The target was a bacterial acyl-CoA-binding protein, a member of a family of small helical proteins that carry fatty acyl-CoA esters. The binding site lay mainly on its helices and adjoining loops, where nonpolar side chains mingled with charged ones.

Target sequence: MSLIEEFTNAQERVKVLVERPDNLALLQLYSLFKQATAGDASTGKKPGMLDFVAKAKYEAWEAHQGKTKDQAMTEYIALVGELEGKNLK

The starting design was a helical minibinder of 66 residues: SALSDEELRAAAEKLLQAVLAAIAREEDGISEEEREIAKGMSPEDIERMWRFMVERMRALMAARQQ

Predicted starting complex, target first:
């Protein structure tokens, strides 16, 4: 399977995890997804002063600055595998 | 600024949990009840609380990767 196919497969697997990931893991998954699909955080979207959700999403995404899209896909896949492993015995 | 760092860090922890929960629910904002965390704060205290929240969030994310 190609890296893109593995990344797509991991996105489907996260939806059917036996145990729901904790909320921090969900943010990490989001941030890696953004880096993998959009690259480095851009200045095109400016969250409002009290828009805490948008600001937090932007900060989590920005933490991956400099990772290539392929590196972010690889890390996303690894995180999904880790979450699946926590569901084993 | 009327709030201590300790008070703002406590509020920041509550805000982080509210924000993480909103993200997990795929919502674009925290609930109205959760917005009470910042009620009555000056803009300066909101900014300090935000910085404490980001500091905490980044530390938790970094710890997960190890």

Binder helix 1 rested against target N23, L27, F52 and K57. Helix 3 ran from target L50 and F52 past L24, Q28 and A60, and its R58 and R64 formed salt bridges with acidic target residues. Every structure and effect on binding described here came from computation, and none from experiment. Each step changed the best binder so far, called the parent sequence.

## Step 1: A24L, I46V and R64H

When introduced into the binder, A24L, I46V and R64H greatly impaired predicted binding. In helix 1, the new leucine met target R20 and L26, whereas alanine had touched N23. In helix 3, V46 shifted from target L50 to F52, and H64 lay against target L24 and Q28 without arginine's salt bridge to D22. Histidine is shorter and mostly uncharged, so the lost ion pair may have mattered, but no single change could yet be blamed. The parent sequence was kept.

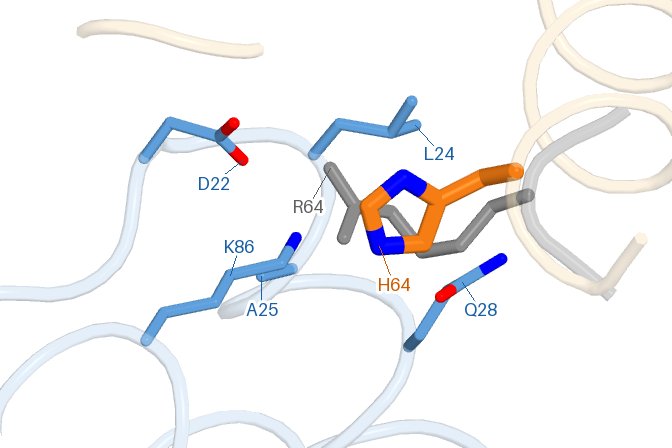
R64H is shown with target D22, L24, A25, Q28 and K86, with the old side chain in gray, the new one in orange and target residues in blue. The close-ups each come from a single predicted structure, whose polar contacts are dashed; the text counts only contacts that most of the models share.

## Step 2: A24L

In the presence of A24L alone, computed binding appeared greatly diminished. Binder residue 24 again gave up target N23 and reached L26, while binder M57 lost contact with target E59. Leucine beside leucine is ordinarily favorable, so the result suggested that there was little room here for a larger side chain. The change was discarded.

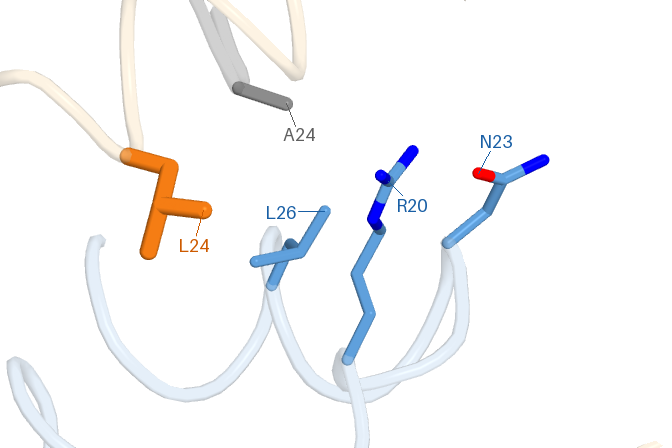
A24L is shown near target R20, N23 and L26.

## Step 3: A38V

Against the parent sequence, A38V was predicted to give a better binder. Alanine in helix 2 had made no lasting contact, but valine reached target F52. Its additional methyl groups probably helped bury the aromatic ring, which binder helices 1 and 3 already touched. Binder Q65 also gained a hydrogen bond to target E75. A38V entered the parent sequence.

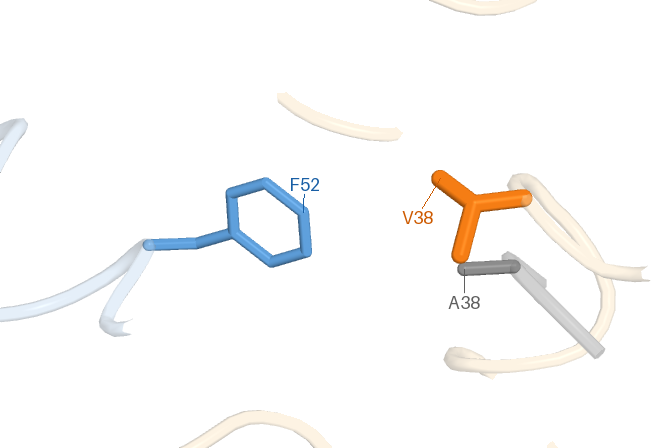
A38V is shown beside target F52.

## Step 4: P43E

With P43E, predicted affinity remained about that of the parent sequence. Proline, near the start of binder helix 3, had no persistent partner, whereas glutamate lay against target M49. Methionine offers no complementary charge, which may explain why the new contact added little. The change was not retained.

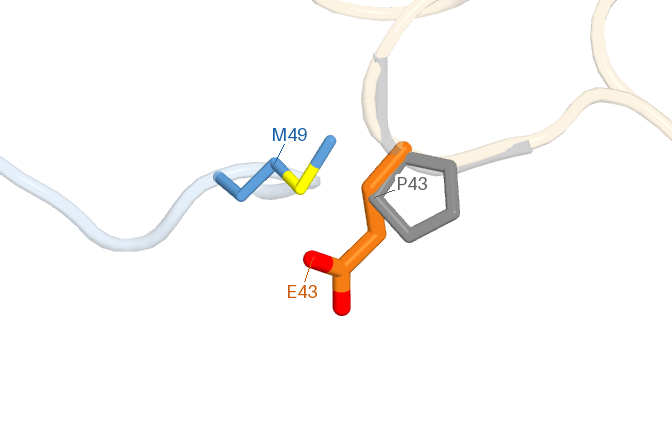
P43E is shown beside target M49.

## Step 5: V19W, R25Q and R64T

Once the binder carried V19W, R25Q and R64T, its complex was expected to form far less readily. The variant could not be placed reliably on the target, so its contacts were unknown. In the parent sequence, helix 1 residue V19 had touched target F52, while R25 had no regular partner. Tryptophan may have been too bulky, and threonine could not replace the salt bridge from binder R64 to target D22. All were discarded.

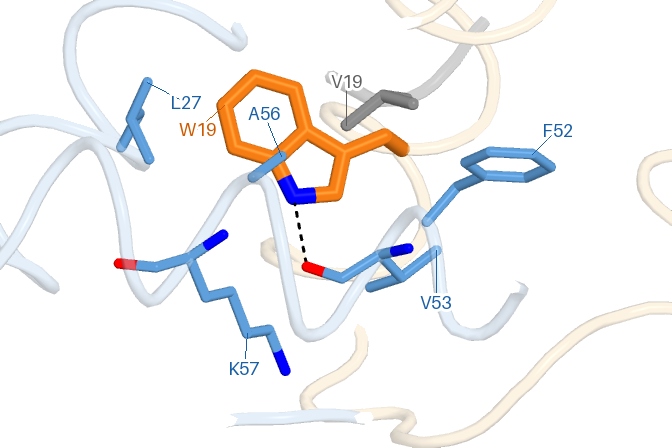
V19W is shown with target L27, F52, V53, A56 and K57.

## Step 6: L15H, I30E and R64E

Introducing L15H, I30E and R64E severely impaired modelled binding. Again, no dependable arrangement of the complex emerged. Binder L15 in helix 1 had contacted target F52, and loop residue I30 had grazed F52 and V53, so polar groups replaced hydrocarbon beside a nonpolar patch. R64E reversed the charge that had paired with target D22. Any of these could have contributed, and the parent sequence stood.

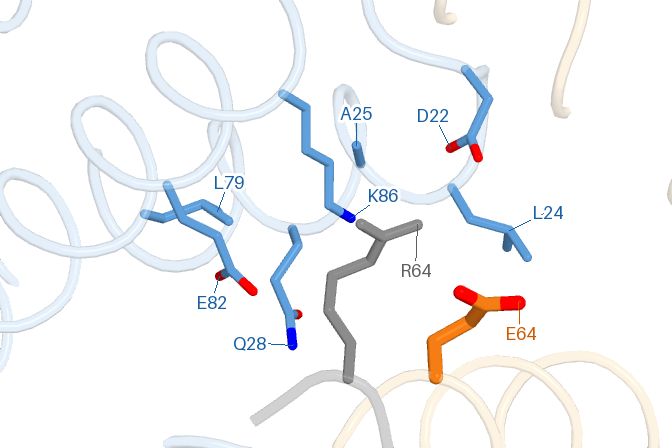
R64E is shown with target residues including D22, E82 and K86.

## Step 7: G29R, R58E and M61I

In the presence of G29R, R58E and M61I, predicted binding appeared essentially unaffected. Binder loop residue 29 still only brushed target V53. In helix 3, R58E exchanged salt bridges with target E59 and E62 for a like charge near E59. I61 touched target L24 and Q28, but lacked methionine's contact with A60 and the backbone hydrogen bond to Q28. The contacts did not explain this tolerance; either the salt bridges contributed little or another change compensated. None was adopted.

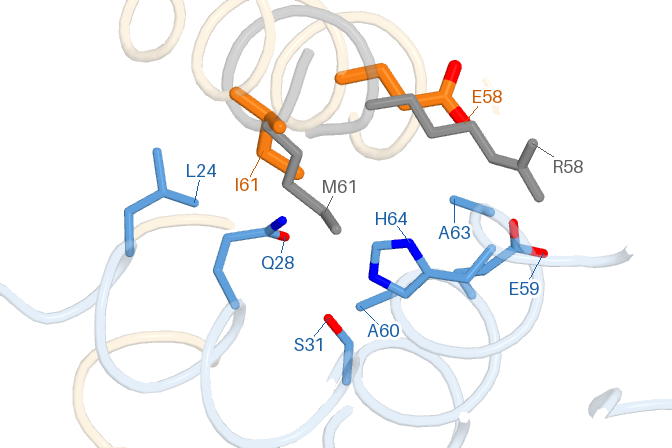
M61I and R58E are shown with target residues including L24, Q28, E59 and A60.

## Step 8: L20I, L60A and R64Y

Compared with the parent sequence, L20I, L60A and R64Y were predicted to leave a poorer binder. In helix 1, I20 kept target N23 but lost L24 and L27. The smaller binder A60 still touched target L24. Tyrosine at binder position 64 spread over target L24, A25, Q28 and L79, with a hydrogen bond to D22 replacing the salt bridge. This broader contact may not have repaid the loss of charge and of leucine packing. The changes were dropped.

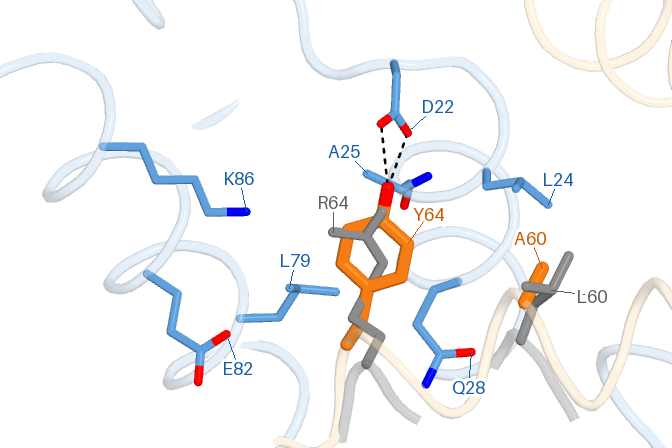
R64Y and L60A are shown with target residues including D22, L24, Q28 and L79.

## Step 9: G29E, P43E and M57L

With G29E, P43E and M57L, predicted affinity improved over the parent sequence. Binder E29 remained at the fringe of target V53, and E43 again met M49. In helix 3, L57 kept target L27 but relinquished E59 and A60. Leucine is less flexible than methionine and may have suited that nonpolar partner. Because P43E alone had made little difference, the gain probably involved the other changes or the combination. All three were carried forward.

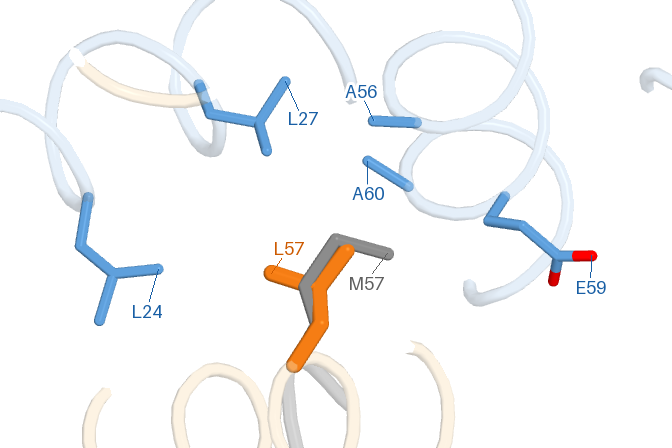
M57L is shown with target L24, L27, A56, E59 and A60.

## Step 10: A24F

After the change A24F, the complex was expected to form much less readily. Phenylalanine left target N23 and reached L26, L27, Y30 and K57, while binder Q65 lost its hydrogen bond to target E75. As with leucine, a larger residue found new neighbors yet fared badly, suggesting that bulk here disturbed the seating of helix 1. The parent sequence was kept.

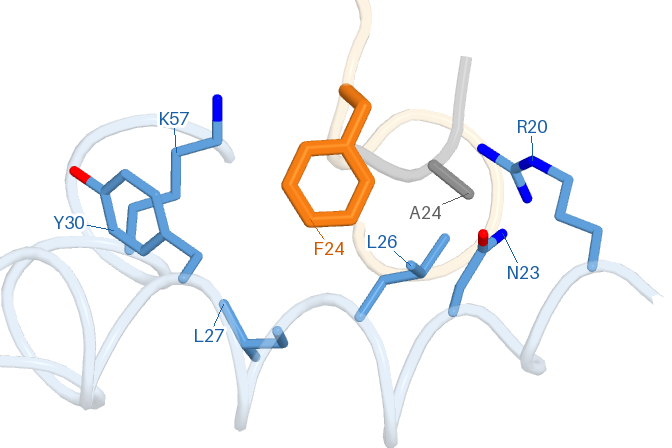
A24F is shown with target R20, N23, L26, L27, Y30 and K57.

## Step 11: A24G, D28E and E34M

When introduced together, A24G, D28E and E34M improved predicted binding. Binder G24 traded alanine's contact with target N23 for a backbone hydrogen bond to R20, and binder L20 gained one to N23, consistent with a closer approach of helix 1. In the loop, D28 had only skirted target D51 and V53, but the longer E28 formed a salt bridge with K57. In helix 2, M34 covered target F52 and V53, where glutamate had made no stable contact. Binder I30 also settled against F52. Each change was chemically plausible, although none was tested alone, and all joined the parent sequence.

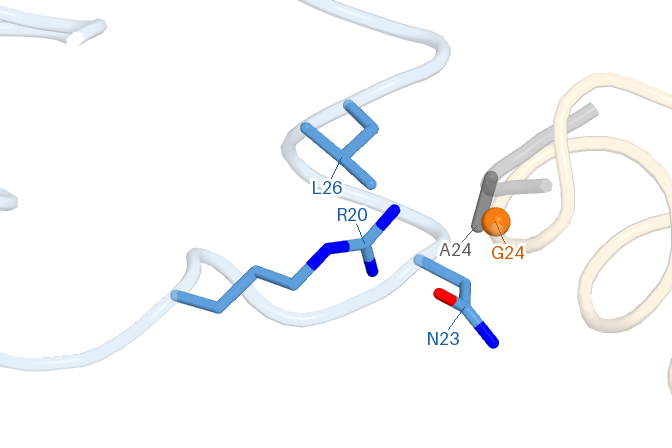
A24G is shown near target R20, N23 and L26.

## Step 12: L20Y, E47V and L57V

In the presence of L20Y, E47V and L57V, computed binding appeared sharply diminished. Binder Y20 preserved leucine's contacts with target N23, L24 and L27. In helix 3, V47 lost target M49, and V57 exchanged L27 for E59 and A60. Binder I46 also lost target L50 and F52, and W50 lost A56. Tyrosine's bulk or valine's shorter reach may have shifted that helix. The changes were discarded.

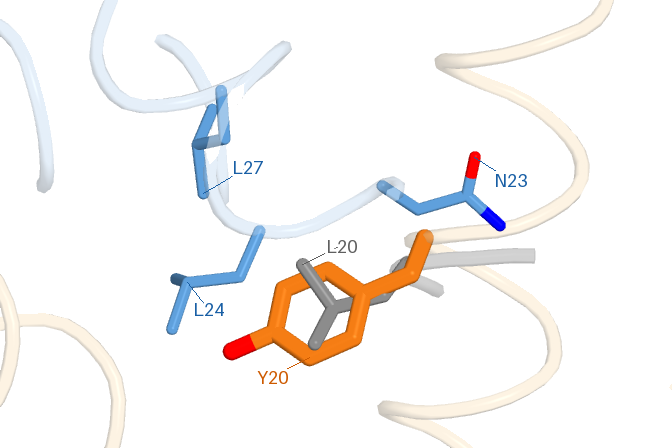
L20Y is shown with target N23, L24 and L27.

## Step 13: A22V

Against the parent sequence, A22V was predicted to yield a poorer binder. Both alanine and valine only grazed target V53. Elsewhere, binder I23 gained target K57 and binder I46 lost target L50. These contacts offered no clear explanation, although valine's lower helix propensity might have disfavored it in helix 1. Alanine was retained.

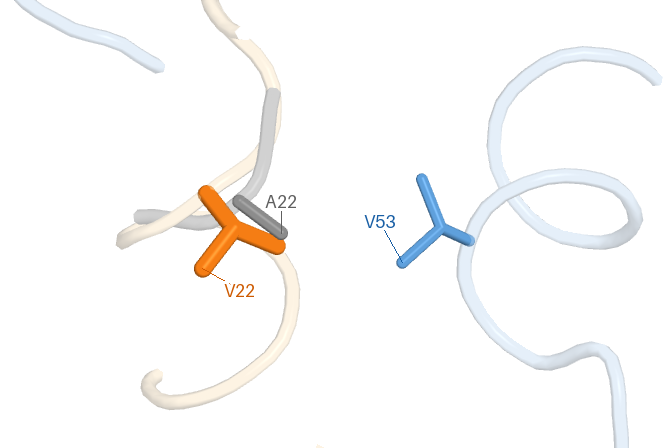
A22V is shown near target V53.

## Step 14: V19A, I30L and Q65F

With V19A, I30L and Q65F, predicted affinity fell below that of the parent sequence. Binder A19 touched target V53 instead of F52, while L30 preserved the loop's contact with F52. At the end of helix 3, glutamine had been peripheral, but F65 lay across target L24, A25, Q28 and L79. Binder I46 lost F52, so looser packing around that ring may have outweighed the new aromatic contact. None was kept.

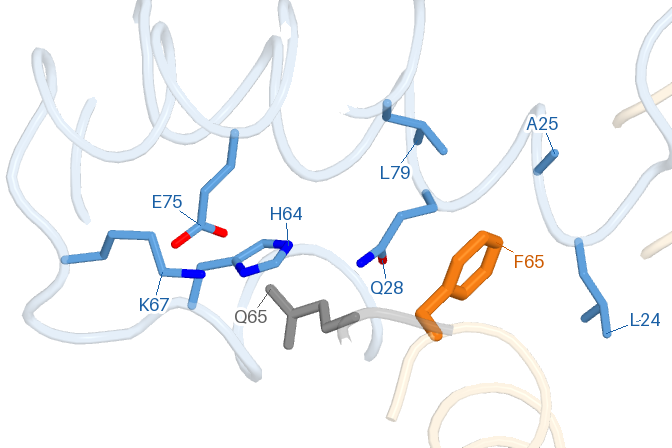
Q65F is shown with target residues including L24, A25, Q28 and L79.

## Step 15: M61L

When the binder underwent M61L, its complex was expected to form about as readily as before. Leucine preserved the helix 3 contacts with target Q28 and A60 and added L24, while binder L57 gained target A56. Nonpolar side chains of similar size thus seemed interchangeable here. Methionine stayed in the parent sequence.

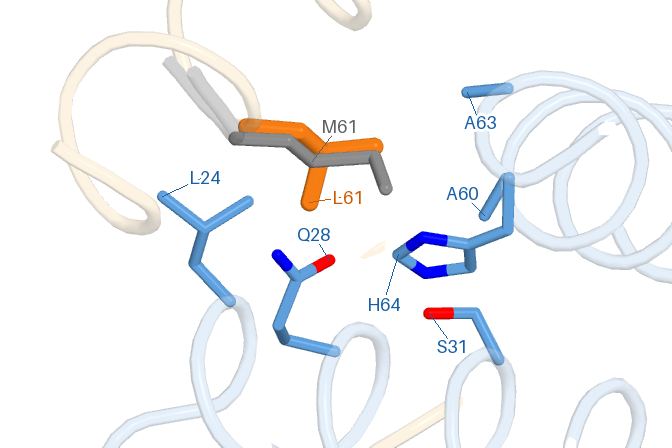
M61L is shown with target residues including L24, Q28 and A60.

## Step 16: W50V, V54A and R64E

Introducing W50V, V54A and R64E greatly impaired predicted binding, and the variant had no trustworthy placement on the target. In the parent sequence, W50 had spanned target F52, K55 and A56, V54 had touched E59, and R64 had paired with D22. Shrinking the first two and reversing the charge of the last probably removed support along helix 3, although their separate effects were unknown. The changes were discarded.

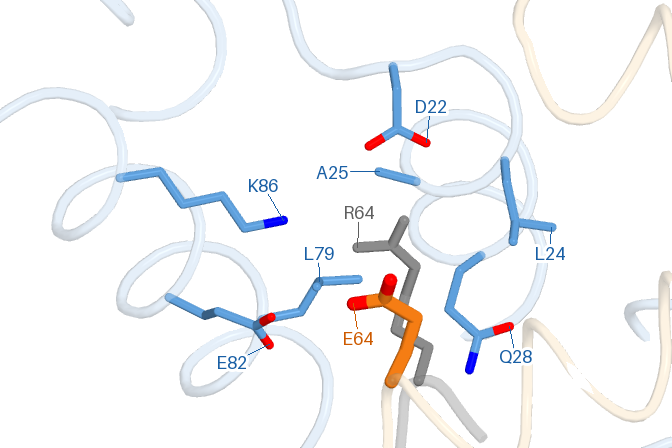
R64E is shown near target D22, E82 and K86, with the variant superimposed on the parent sequence's pose.

## The resulting binder

The best design came from step 11 and carried A24G, D28E, G29E, E34M, A38V, P43E and M57L. It was predicted to bind far better than the starting design, with a confidently modelled interface.

Final sequence: SALSDEELRAAAEKLLQAVLAAIGREEEEISEEMREIVKGMSEEDIERMWRFMVERLRALMAARQQ

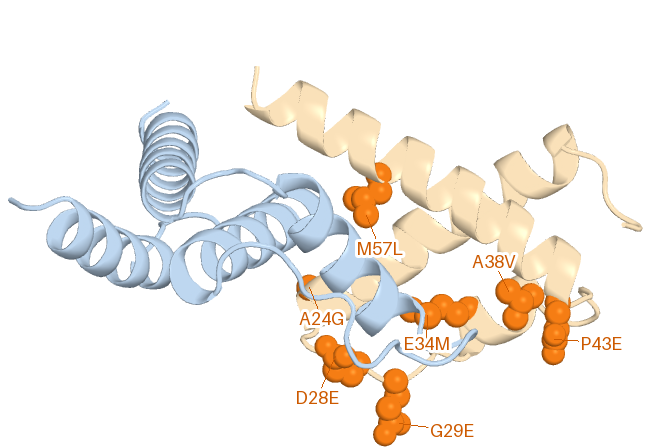
The final complex is shown with the target in pale blue, the binder in pale orange and the side chains that differ from the start as orange spheres.

The predictions favored a nonpolar enclosure around target F52, supplied by binder L15, V19, I30, M34, V38, I46 and W50. Of these, only V38 was shown to help through an isolated change. They also favored aliphatic residues against target L24 and L27, notably binder L20, L57 and L60, with methionine or leucine serving at position 61. Near target R20 and N23, binder position 24 was best kept small, as glycine or alanine.

Among charged residues, the favored design paired binder E28 with target K57 and binder R64 with target D22. Every variant lacking R64 fared worse, although each carried other changes, whereas R58 could be replaced in one combination at little apparent cost. The predictions argued against bulk at position 24 and valine at 22 and, less directly, against polar or smaller replacements around target F52. Additional contacts alone did not ensure better predicted binding.